# Side-chain swaps in a nanobody against Arabidopsis SKIP19

The starting design was a nanobody that set its CDR3 across a helical, largely basic face of SKIP19, an F-box protein from Arabidopsis thaliana. All structures and outcomes here were computed, and none was measured.

Target sequence: MASSSSPPAAMEVGESTNWTELPPELTSAILHRLGAIEILENAQKVCRSWRRVCKDPSMWRKIDMHNLGDLDDMDYNLEIMCRHAVDRSQGGLVDIGIWYFGTVDLLNYIAHRSSNLRSLRLIRCSQITDDGFVEAVVKLPLEELELSYCSFSVESLRVVGQCCLNMKTLKLNKHPQKENDDDALAIAETMPKLRHLQLCGNGLSDTGLNAILDNCSNLEHLDLRRCFNVNLVGDLQKRCFESVKVVRHPNDSIHDIDIGSSEDEDPYDFSDIDLMSGDDDFEGYYDFSGASDFSDYDQFDF

Starting nanobody: QVQLQESGGGLVQAGGSLRLSCAASHQEFKHFTMGWYRQAPGKEREFVATISRSGSTNYADSVKGRFTISRDNAKNTVYLQMNSLKPEDTAVYYCAADWDTPHEEFETWGQGTQVTVSS

Folding the sequences together gives this model.
């Protein structure tokens, strides 16, 4: 949109413009489709009518801070922008998603001002400590949590499950991991009310999956894409189909999941890892299939 | 939210000058449009001046040529230099802030500072 922020009074008097003449319902419907960055940097500058809609706290019940992670190329600071968006919600925030720039201070800001927050999504937020995450999240009445390509410990996950008793949706996405049931067992132990579970790239085995099925009896959607240590056949396959309405299989397409590469690597190109078919213990920074290993525990990449 | 604190008001004779200051929380000041508004007894709050994130200014017709708005991002402070003051300028002056916008509707307001111009 070229800066058509022509003076509203002049445009209303002598100019042919349709921006101030849109029905309020249409204006609101258009603006509800936008993320916070688009609203603050562009939409609210269109005209006074749009700005009034953009300032309504109801527009800020859900905040989407999706961005491309190129934080140094912006004229503004996304963390500061996010705090401003949270302020506009006036305590009514129920859903927030943060990509890349999340910090403990930002989480605390949100938690102190959003007592009704039901959904928190953190994608590629590498600067948040386990202690800081737990401290902020245990104050919130969360029903939905996404942790995608973040480096939180299983103990943090367990504490969240113990404190957020109404957890219904969990998305815990990782680059493919070596066999490890710790996450699955923590989920089974602490989140019995789950209805939707996405574990893309998790290291769980058939044992971990059975534990989830034993304890999460309300599960309706189970996404096991890139869970290469699960062999979904025989009795286990039968259990899943009988217990869960929608099951995504380890080798199903992941085009609807934002995998993103910090080094421009294609996540589908596993041809260079000839040992993926075995229980090979590829660990470390270089071996993405072994994330959470002691040798590469330091998950600080953007 | 940004917290705003005005200062510099007082009593002045007609034709005199005052400079108002508004200190803002330092973390967010440079991203905001800042403004000055005023409210005389028994009247509606009215626009005086704005200064955008980039430094672009806008003034009410009644103060053009007499008032100058400026900002110092290093000090997180916006100023209103008021020259050739008239009794009609008597009002409580409010500092305002919002995420950068050409429009005059602001979310955050200071406490106000009294300006009284005697004839």
């Amino acid at each position: 949109m070229a800066s058509s922020s022509s003076p509203p009074a002049a445009m209303e008097v002598g100019e042919s413009t349709n921006w101030t003449e849109l029905p309020p319902e249409l204006t609101s419907a258009i603006l509800h489709r936008l993320g916070a960055i688009e609203i603050l940097e562009n939409a609210q500058k269109v005209c006074r009518s749009w700005r009034r809609v953009c300032k309504d706290p109801s527009m800020w019940r859900k905040i989407d801070m999706h961005n491309l992670g190129d934080l140094d190329d912006m004229d503004y600071n996304l963390e500061i922008m996010c705090r401003h968006a949270v302020d506009r919600s006036q305590g009514g925030l129920v859903d927030i998603g943060i990509w890349y720039f999340g910090t403990v201070d930002l989480l605390n800001y949100i938690a102190h001002r959003s007592s009704n927050l039901r959904s928190l999504r953190l994608i590629r937020c590498s600067q948040i400590t386990d202690d800081g995450f737990v401290e902020a999240v245990v104050k919130l009445p969360l029903e939905e949590l996404e942790l995608s390509y973040c480096s939180f410990s299983v103990e943090s996950l367990r504490v969240v499950g113990q404190c957020c008793l109404n957890m219904k949706t969990l998305k815990l996405n990782k680059h493919p991991q070596k066999e490890n049931d710790d996450d699955a067992l923590a989920i089974a132990e602490t989140m019995p009310k789950l209805r939707h579970l996405q574990l893309c790239g998790n290291g769980l085995s058939d044992t971990g999956l059975n534990a989830i099925l034993d304890n999460c009896s309300n599960l309706e959607h189970l996404d096991l894409r890139r869970c290469f240590n699960v062999n979904l056949v025989g009795d286990l396959q039968k259990r899943c189909f009988e217990s869960v309405k929608v099951v995504r299989h380890p080798n199903d397409s992941i085009h609807d999941i934002d995998i993103g590469s910090s080094e421009d690597e294609d996540p589908y190109d596993f041809s260079d890892i000839d040992l993926m078919s075995g229980d090979d213990d590829f660990e470390g920074y270089y071996d993405f299939s072994g994330a959470s290993d002691f040798s590469d525990y330091d998950q600080f990449d953007f | 939210q940004v917290q705003l604190q005005e200062s510099g008001g007082g009593l002045v004779q007609a034709g005199g000058s005052l400079r108002l200051s508004c200190a803002a929380s330092h973390q967010e000041f440079k991203h905001f449009t800042m403004g000055w508004y005023r409210q005389a007894p028994g009247k509606e709050r009215e626009f005086v001046a704005t200064i955008s994130r980039s430094g672009s200014t806008n003034y009410a017709d009644s103060v053009k040529g007499r008032f100058t708005i400026s900002r110092d991002n290093a000090k997180n402070t916006v100023y209103l230099q008021m020259n050739s003051l008239k009794p009609e300028d008597t009002a409580v002056y409010y500092c305002a802030a919002d995420w950068d916008t050409p429009h005059e509707e602001f979310e955050t307001w200071g406490q106000g500072t009294q300006v009284t111009v005697s004839s």

Numbering is sequential along each chain, not by an antibody scheme. The binder's Trp99 lay against target Leu40, Ile80, Met81 and His84, while its Asp98, Asp100, Glu105 and Glu107 paired with target lysines and arginines. CDR1 rested beside target Tyr76, Ile80 and His84. Each design was compared with its parent, the best design up to that point.

## Thr101 to Glu, Phe106 to Gln

In CDR3, Thr101 had leaned on target Arg51, and Phe106 had only grazed Lys55. The double swap ranked far worse and gave no reliable pose. Adding an acid near an arginine was evidently not enough, though neither swap could be blamed alone.

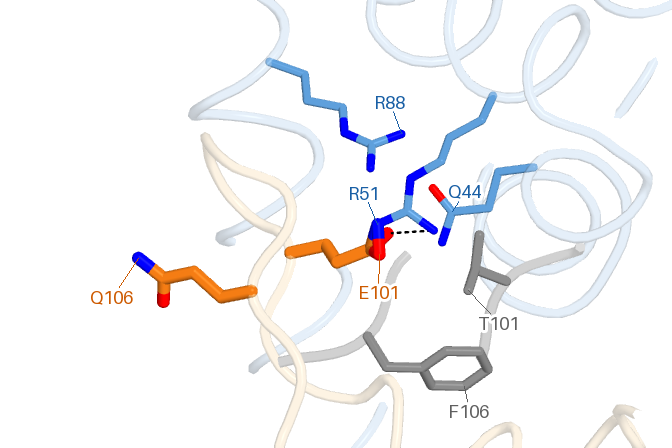
Thr101 to Glu and Phe106 to Gln near target Gln44, Arg51 and Arg88, with the parent overlaid on the new pose (old side chains gray, new orange, target blue). Throughout, dashed lines are the polar contacts of just the one model drawn; only those that persist from model to model count as bonds in the text.

## Phe32 to Tyr, Glu105 to Asp, Glu107 to Asp

Phe32 in CDR1 had touched target His84. In CDR3, Glu105 had formed salt bridges with target Arg48 and Arg52, and Glu107 had contacted Lys55, His84 and Arg88. This design was predicted to bind far better and became the parent.

Tyr32 kept the packing and added a hydrogen bond to His84. Asp105 switched its salt bridge to target Arg51, and Asp107 paired with both Lys55 and Arg88. The hydroxyl and the shorter acids probably fitted this polar patch more closely, but their shares could not be separated.

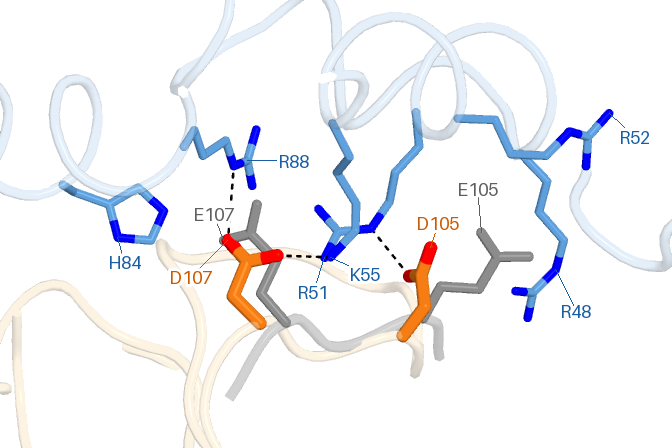
Glu105 to Asp and Glu107 to Asp among target Arg48, Arg51, Arg52, Lys55, His84 and Arg88.

## Tyr32 to Phe, Phe106 to Glu, Asp107 to Glu

Tyr32 and Asp107 had both hydrogen-bonded to target His84, with Asp107 also bridging Lys55 and Arg88. Phe106 had brushed target Arg51 and Lys55. The result was a far poorer predicted binder, with no dependable placement. Undoing two of the previous swaps may have hurt, as may losing the ring at 106.

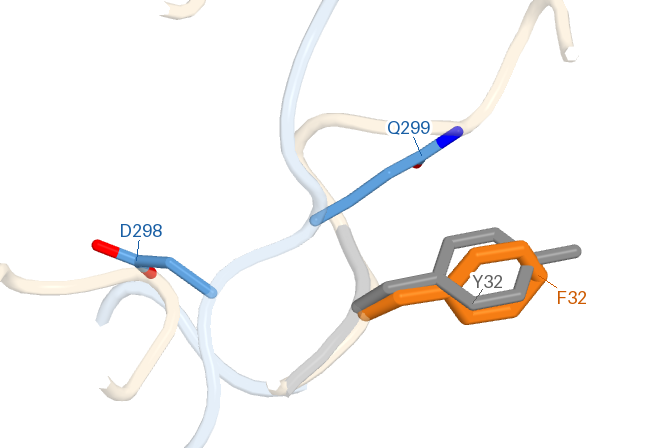
Tyr32 to Phe with target Asp298 and Gln299, the parent overlaid on the new pose.

## Thr108 to Glu

Thr108, at the end of CDR3, had made no lasting contact with the target. Glutamate ranked slightly worse. It found no partner either, although binder Gln1 and Gln27 gained contacts, so the interface did not explain the small drop.

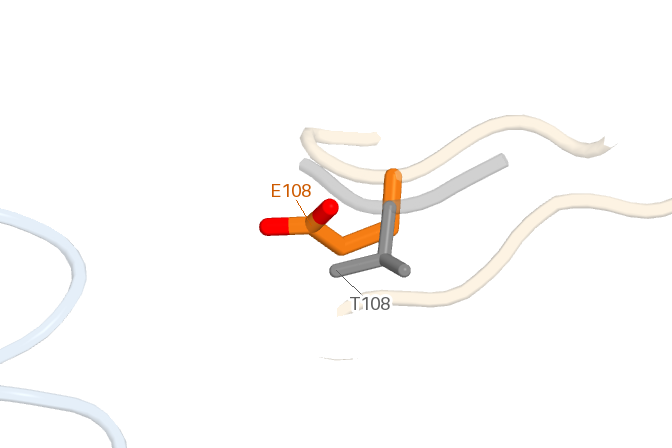
Thr108 to Glu, with no target residue close enough to show.

## Thr108 to His

With histidine replacing the same unengaged threonine, the design ranked about level, and the parent stayed. His108 just reached target His84 and Asp87, perhaps too lightly to matter. Elsewhere, binder Gln27, Phe47 and Asn58 gained contacts while Gln1 lost some.

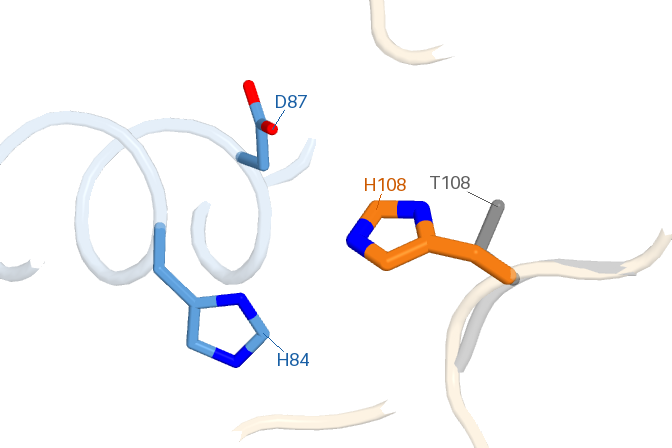
Thr108 to His beside target His84 and Asp87, the parent overlaid on the new pose.

## Tyr32 to Phe, Phe106 to Leu, Asp107 to Glu

These swaps again altered two hydrogen-bond partners of target His84, but kept the marginally contacting position 106 hydrophobic. Predicted binding was far worse, and no convincing pose emerged. Every design lacking Phe106 had fared badly, hinting that its ring supports the loop, but it was never swapped alone.

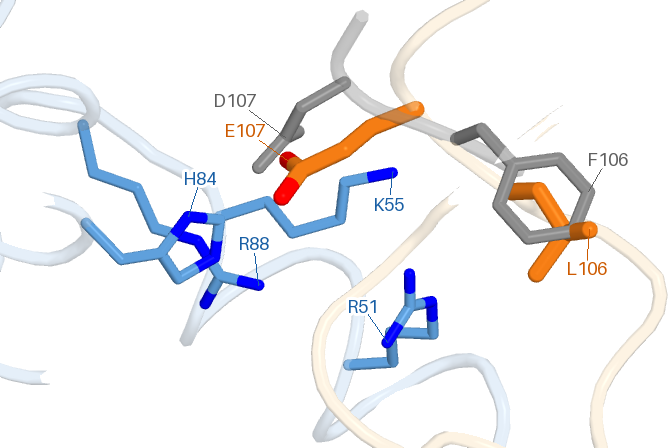
Asp107 to Glu and Phe106 to Leu with target Arg51, Lys55, His84 and Arg88.

## Trp99 to Tyr

Trp99 had nestled among target Leu40, Tyr76, Ile80, Met81 and His84 while hydrogen-bonding to Glu41. This single swap ranked far worse and left the pose uncertain. A smaller ring probably could not cover the hydrophobic patch and reach Glu41 as the indole did.

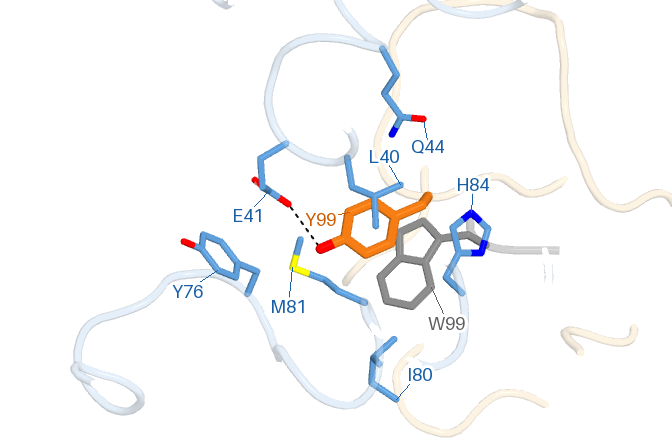
Trp99 to Tyr amid target Leu40, Glu41, Tyr76, Ile80, Met81 and His84.

## Thr108 to Tyr

Thr108 still had no steady partner in the parent. Tyrosine made a better predicted binder and was carried forward. It packed against target His84 and Asp87 and hydrogen-bonded to Asp87, suggesting that a long aromatic donor spanned a gap that histidine barely crossed. Meanwhile, target Arg51 lost its salt bridge to binder Asp105 and gained a bond to the backbone of Glu104.

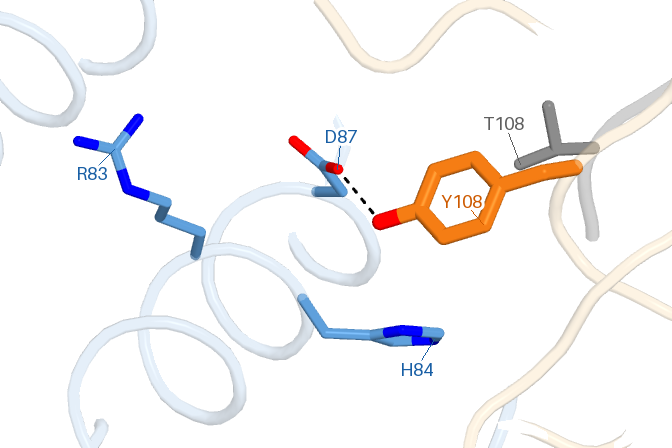
Thr108 to Tyr beside target Arg83, His84 and Asp87.

## His26 to Glu, Gln27 to Arg, His31 to Tyr, His103 to Tyr

In CDR1, His26 had lacked a stable contact, Gln27 had skimmed target Ile80 and Arg83, and His31 had met the Asp75 to Asn77 loop. His103 in CDR3 had lain against target Lys45, Cys47 and Arg51. Together the swaps ranked better, giving a new parent.

Glu26 paired with target Arg83 and Arg27 with Asp87, complementing both charges, and each also contacted target Tyr109. Tyr31 gave up hydrogen bonds to the loop backbone for broader packing that reached Ile80. Tyr103 added a hydrogen bond to the Cys47 backbone and contact with target Arg48. Binder Asp105 also regained its bridge to Arg51. Any of these could have contributed.

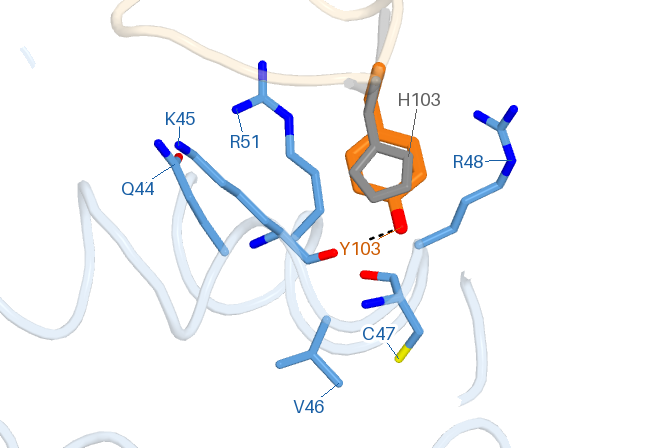
His103 to Tyr against target Lys45, Cys47, Arg48 and Arg51.

## Glu26 to Met, Tyr32 to Thr, Trp99 to Met

Glu26 had paired with target Arg83, Tyr32 had bonded to His84, and Trp99 had covered the hydrophobic patch. The design was predicted to bind far worse and could not be placed reliably. Given the earlier tyrosine swap at 99, losing the indole was a likely contributor.

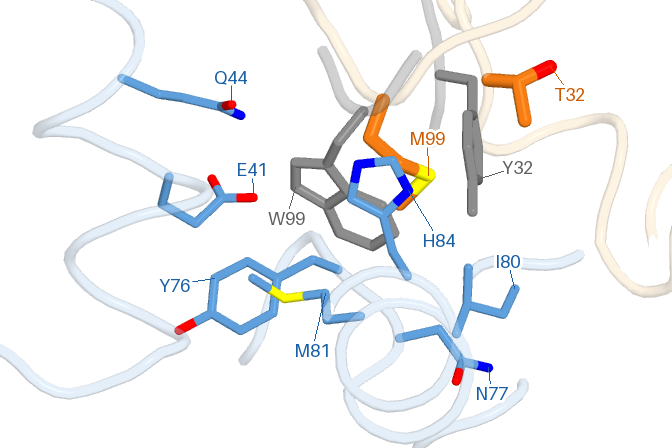
Trp99 to Met and Tyr32 to Thr near target Glu41, Tyr76, Ile80, Met81 and His84.

## Asp98 to Gln, Thr101 to Trp, Asp107 to Trp

Between them, the two aspartates had engaged target Arg51, Lys55, His84 and Arg88, while Thr101 had hydrogen-bonded to Arg51. A far poorer predicted binder resulted, without a trustworthy pose. Removing two charges and adding two bulky rings plausibly disrupted the salt-bridge network.

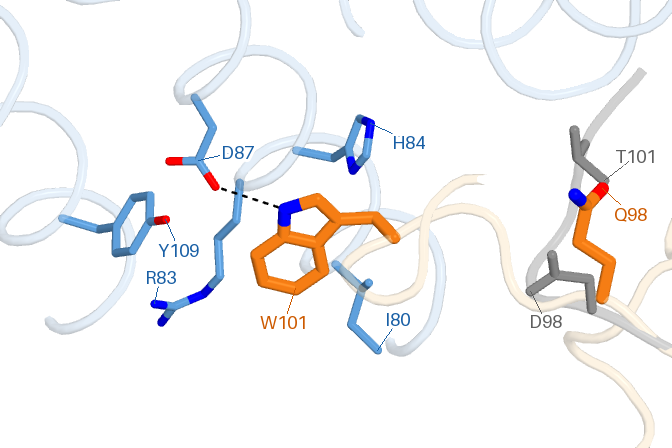
Thr101 to Trp and Asp98 to Gln with target Ile80, Arg83, His84, Asp87 and Tyr109, the parent overlaid on the new pose.

## Glu26 to His, Tyr31 to His, Arg53 to Tyr, Tyr103 to His

Glu26 had bridged to target Arg83, and Arg53 in CDR2 to Glu41. Tyr31 and Tyr103 had packed around target Tyr76 and Cys47, respectively. This combination ranked far worse.

All three histidines still touched the target, but both salt bridges vanished, as did the hydrogen bonds from position 103 to the target backbone. Tyr53 had no steady partner, and binder Arg27 lost its bridge to Asp87. The missing charge pairs may explain much of the decline.

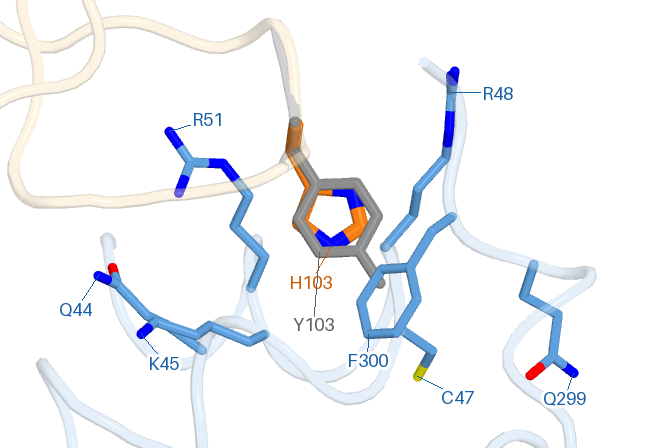
Tyr103 to His near target Lys45, Cys47, Arg48, Arg51 and Phe300.

## Glu28 to Val, Tyr108 to Ser

Glu28 in CDR1 had scarcely met target Ile80, whereas Tyr108 had packed against and bonded to His84 and Asp87. The pair was predicted to bind worse. Val28 settled against Ile80, but Ser108 held no contact, and binder Glu26 lost its bridge to Arg83. Serine, like threonine, was probably too short.

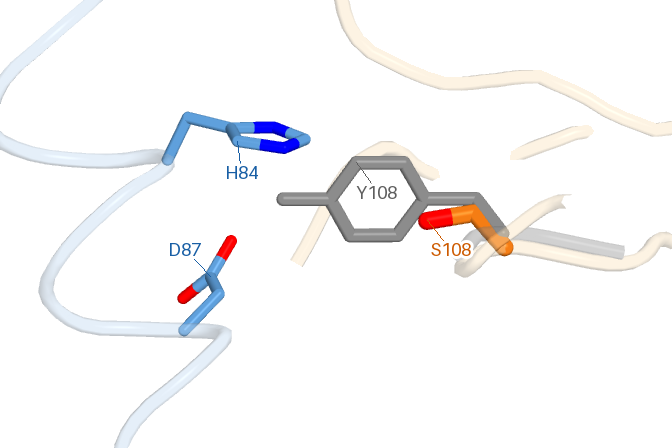
Tyr108 to Ser beside target His84 and Asp87.

## Trp99 to Phe, Tyr103 to His

Trp99 had bonded to target Glu41 from the hydrophobic patch, and Tyr103 to the backbone of Lys45 and Cys47. The design ranked far worse, with no well-defined pose. Phenylalanine is smaller than tryptophan and its ring cannot donate that hydrogen bond, a likely cause, though His103 may have added to the loss.

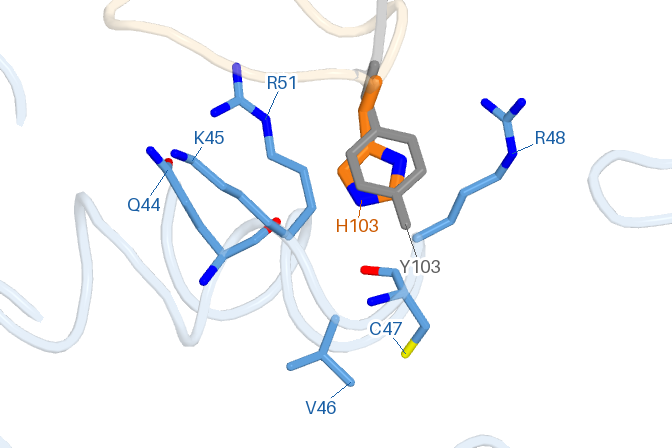
Tyr103 to His with target Gln44 through Arg48, and Arg51.

## The best design and what SKIP19 favors

The best design was the one that brought in Glu26, Arg27, Tyr31 and Tyr103 on top of Tyr32, Asp105, Asp107 and Tyr108. It had a confidently modelled interface and was predicted to bind far better than the start.

Final nanobody: QVQLQESGGGLVQAGGSLRLSCAASEREFKYYTMGWYRQAPGKEREFVATISRSGSTNYADSVKGRFTISRDNAKNTVYLQMNSLKPEDTAVYYCAADWDTPYEDFDYWGQGTQVTVSS

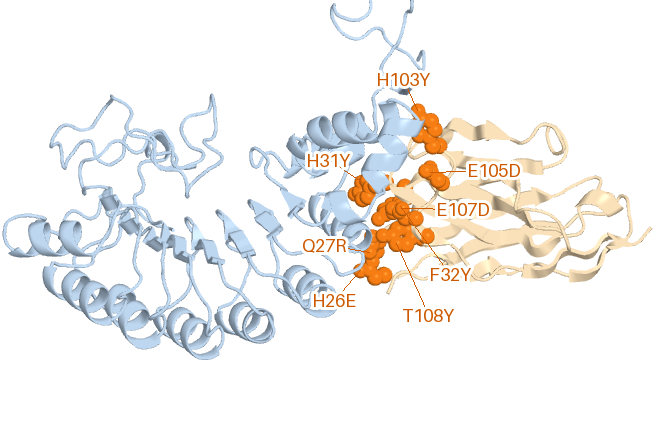
The final complex, with SKIP19 pale blue, the nanobody pale orange and side chains that differ from the start as orange spheres.

The predictions favor tryptophan at binder position 99, on the hydrophobic patch, and tyrosine at 108, reaching target His84 and Asp87. Single swaps supported both. On the less direct evidence of combined swaps, they favor aspartates at 98, 105 and 107 facing target Arg51, Lys55 and Arg88, and tyrosines at 31, 32 and 103. They also favor complementary charges at 26, 27 and 53, opposite target Arg83, Asp87 and Glu41.

They argue against shrinking Trp99, putting a short or acidic residue at 108, or trading the CDR3 aspartates for neutral or bulky residues. More tentatively, they suggest leaving Thr101 and Phe106 alone.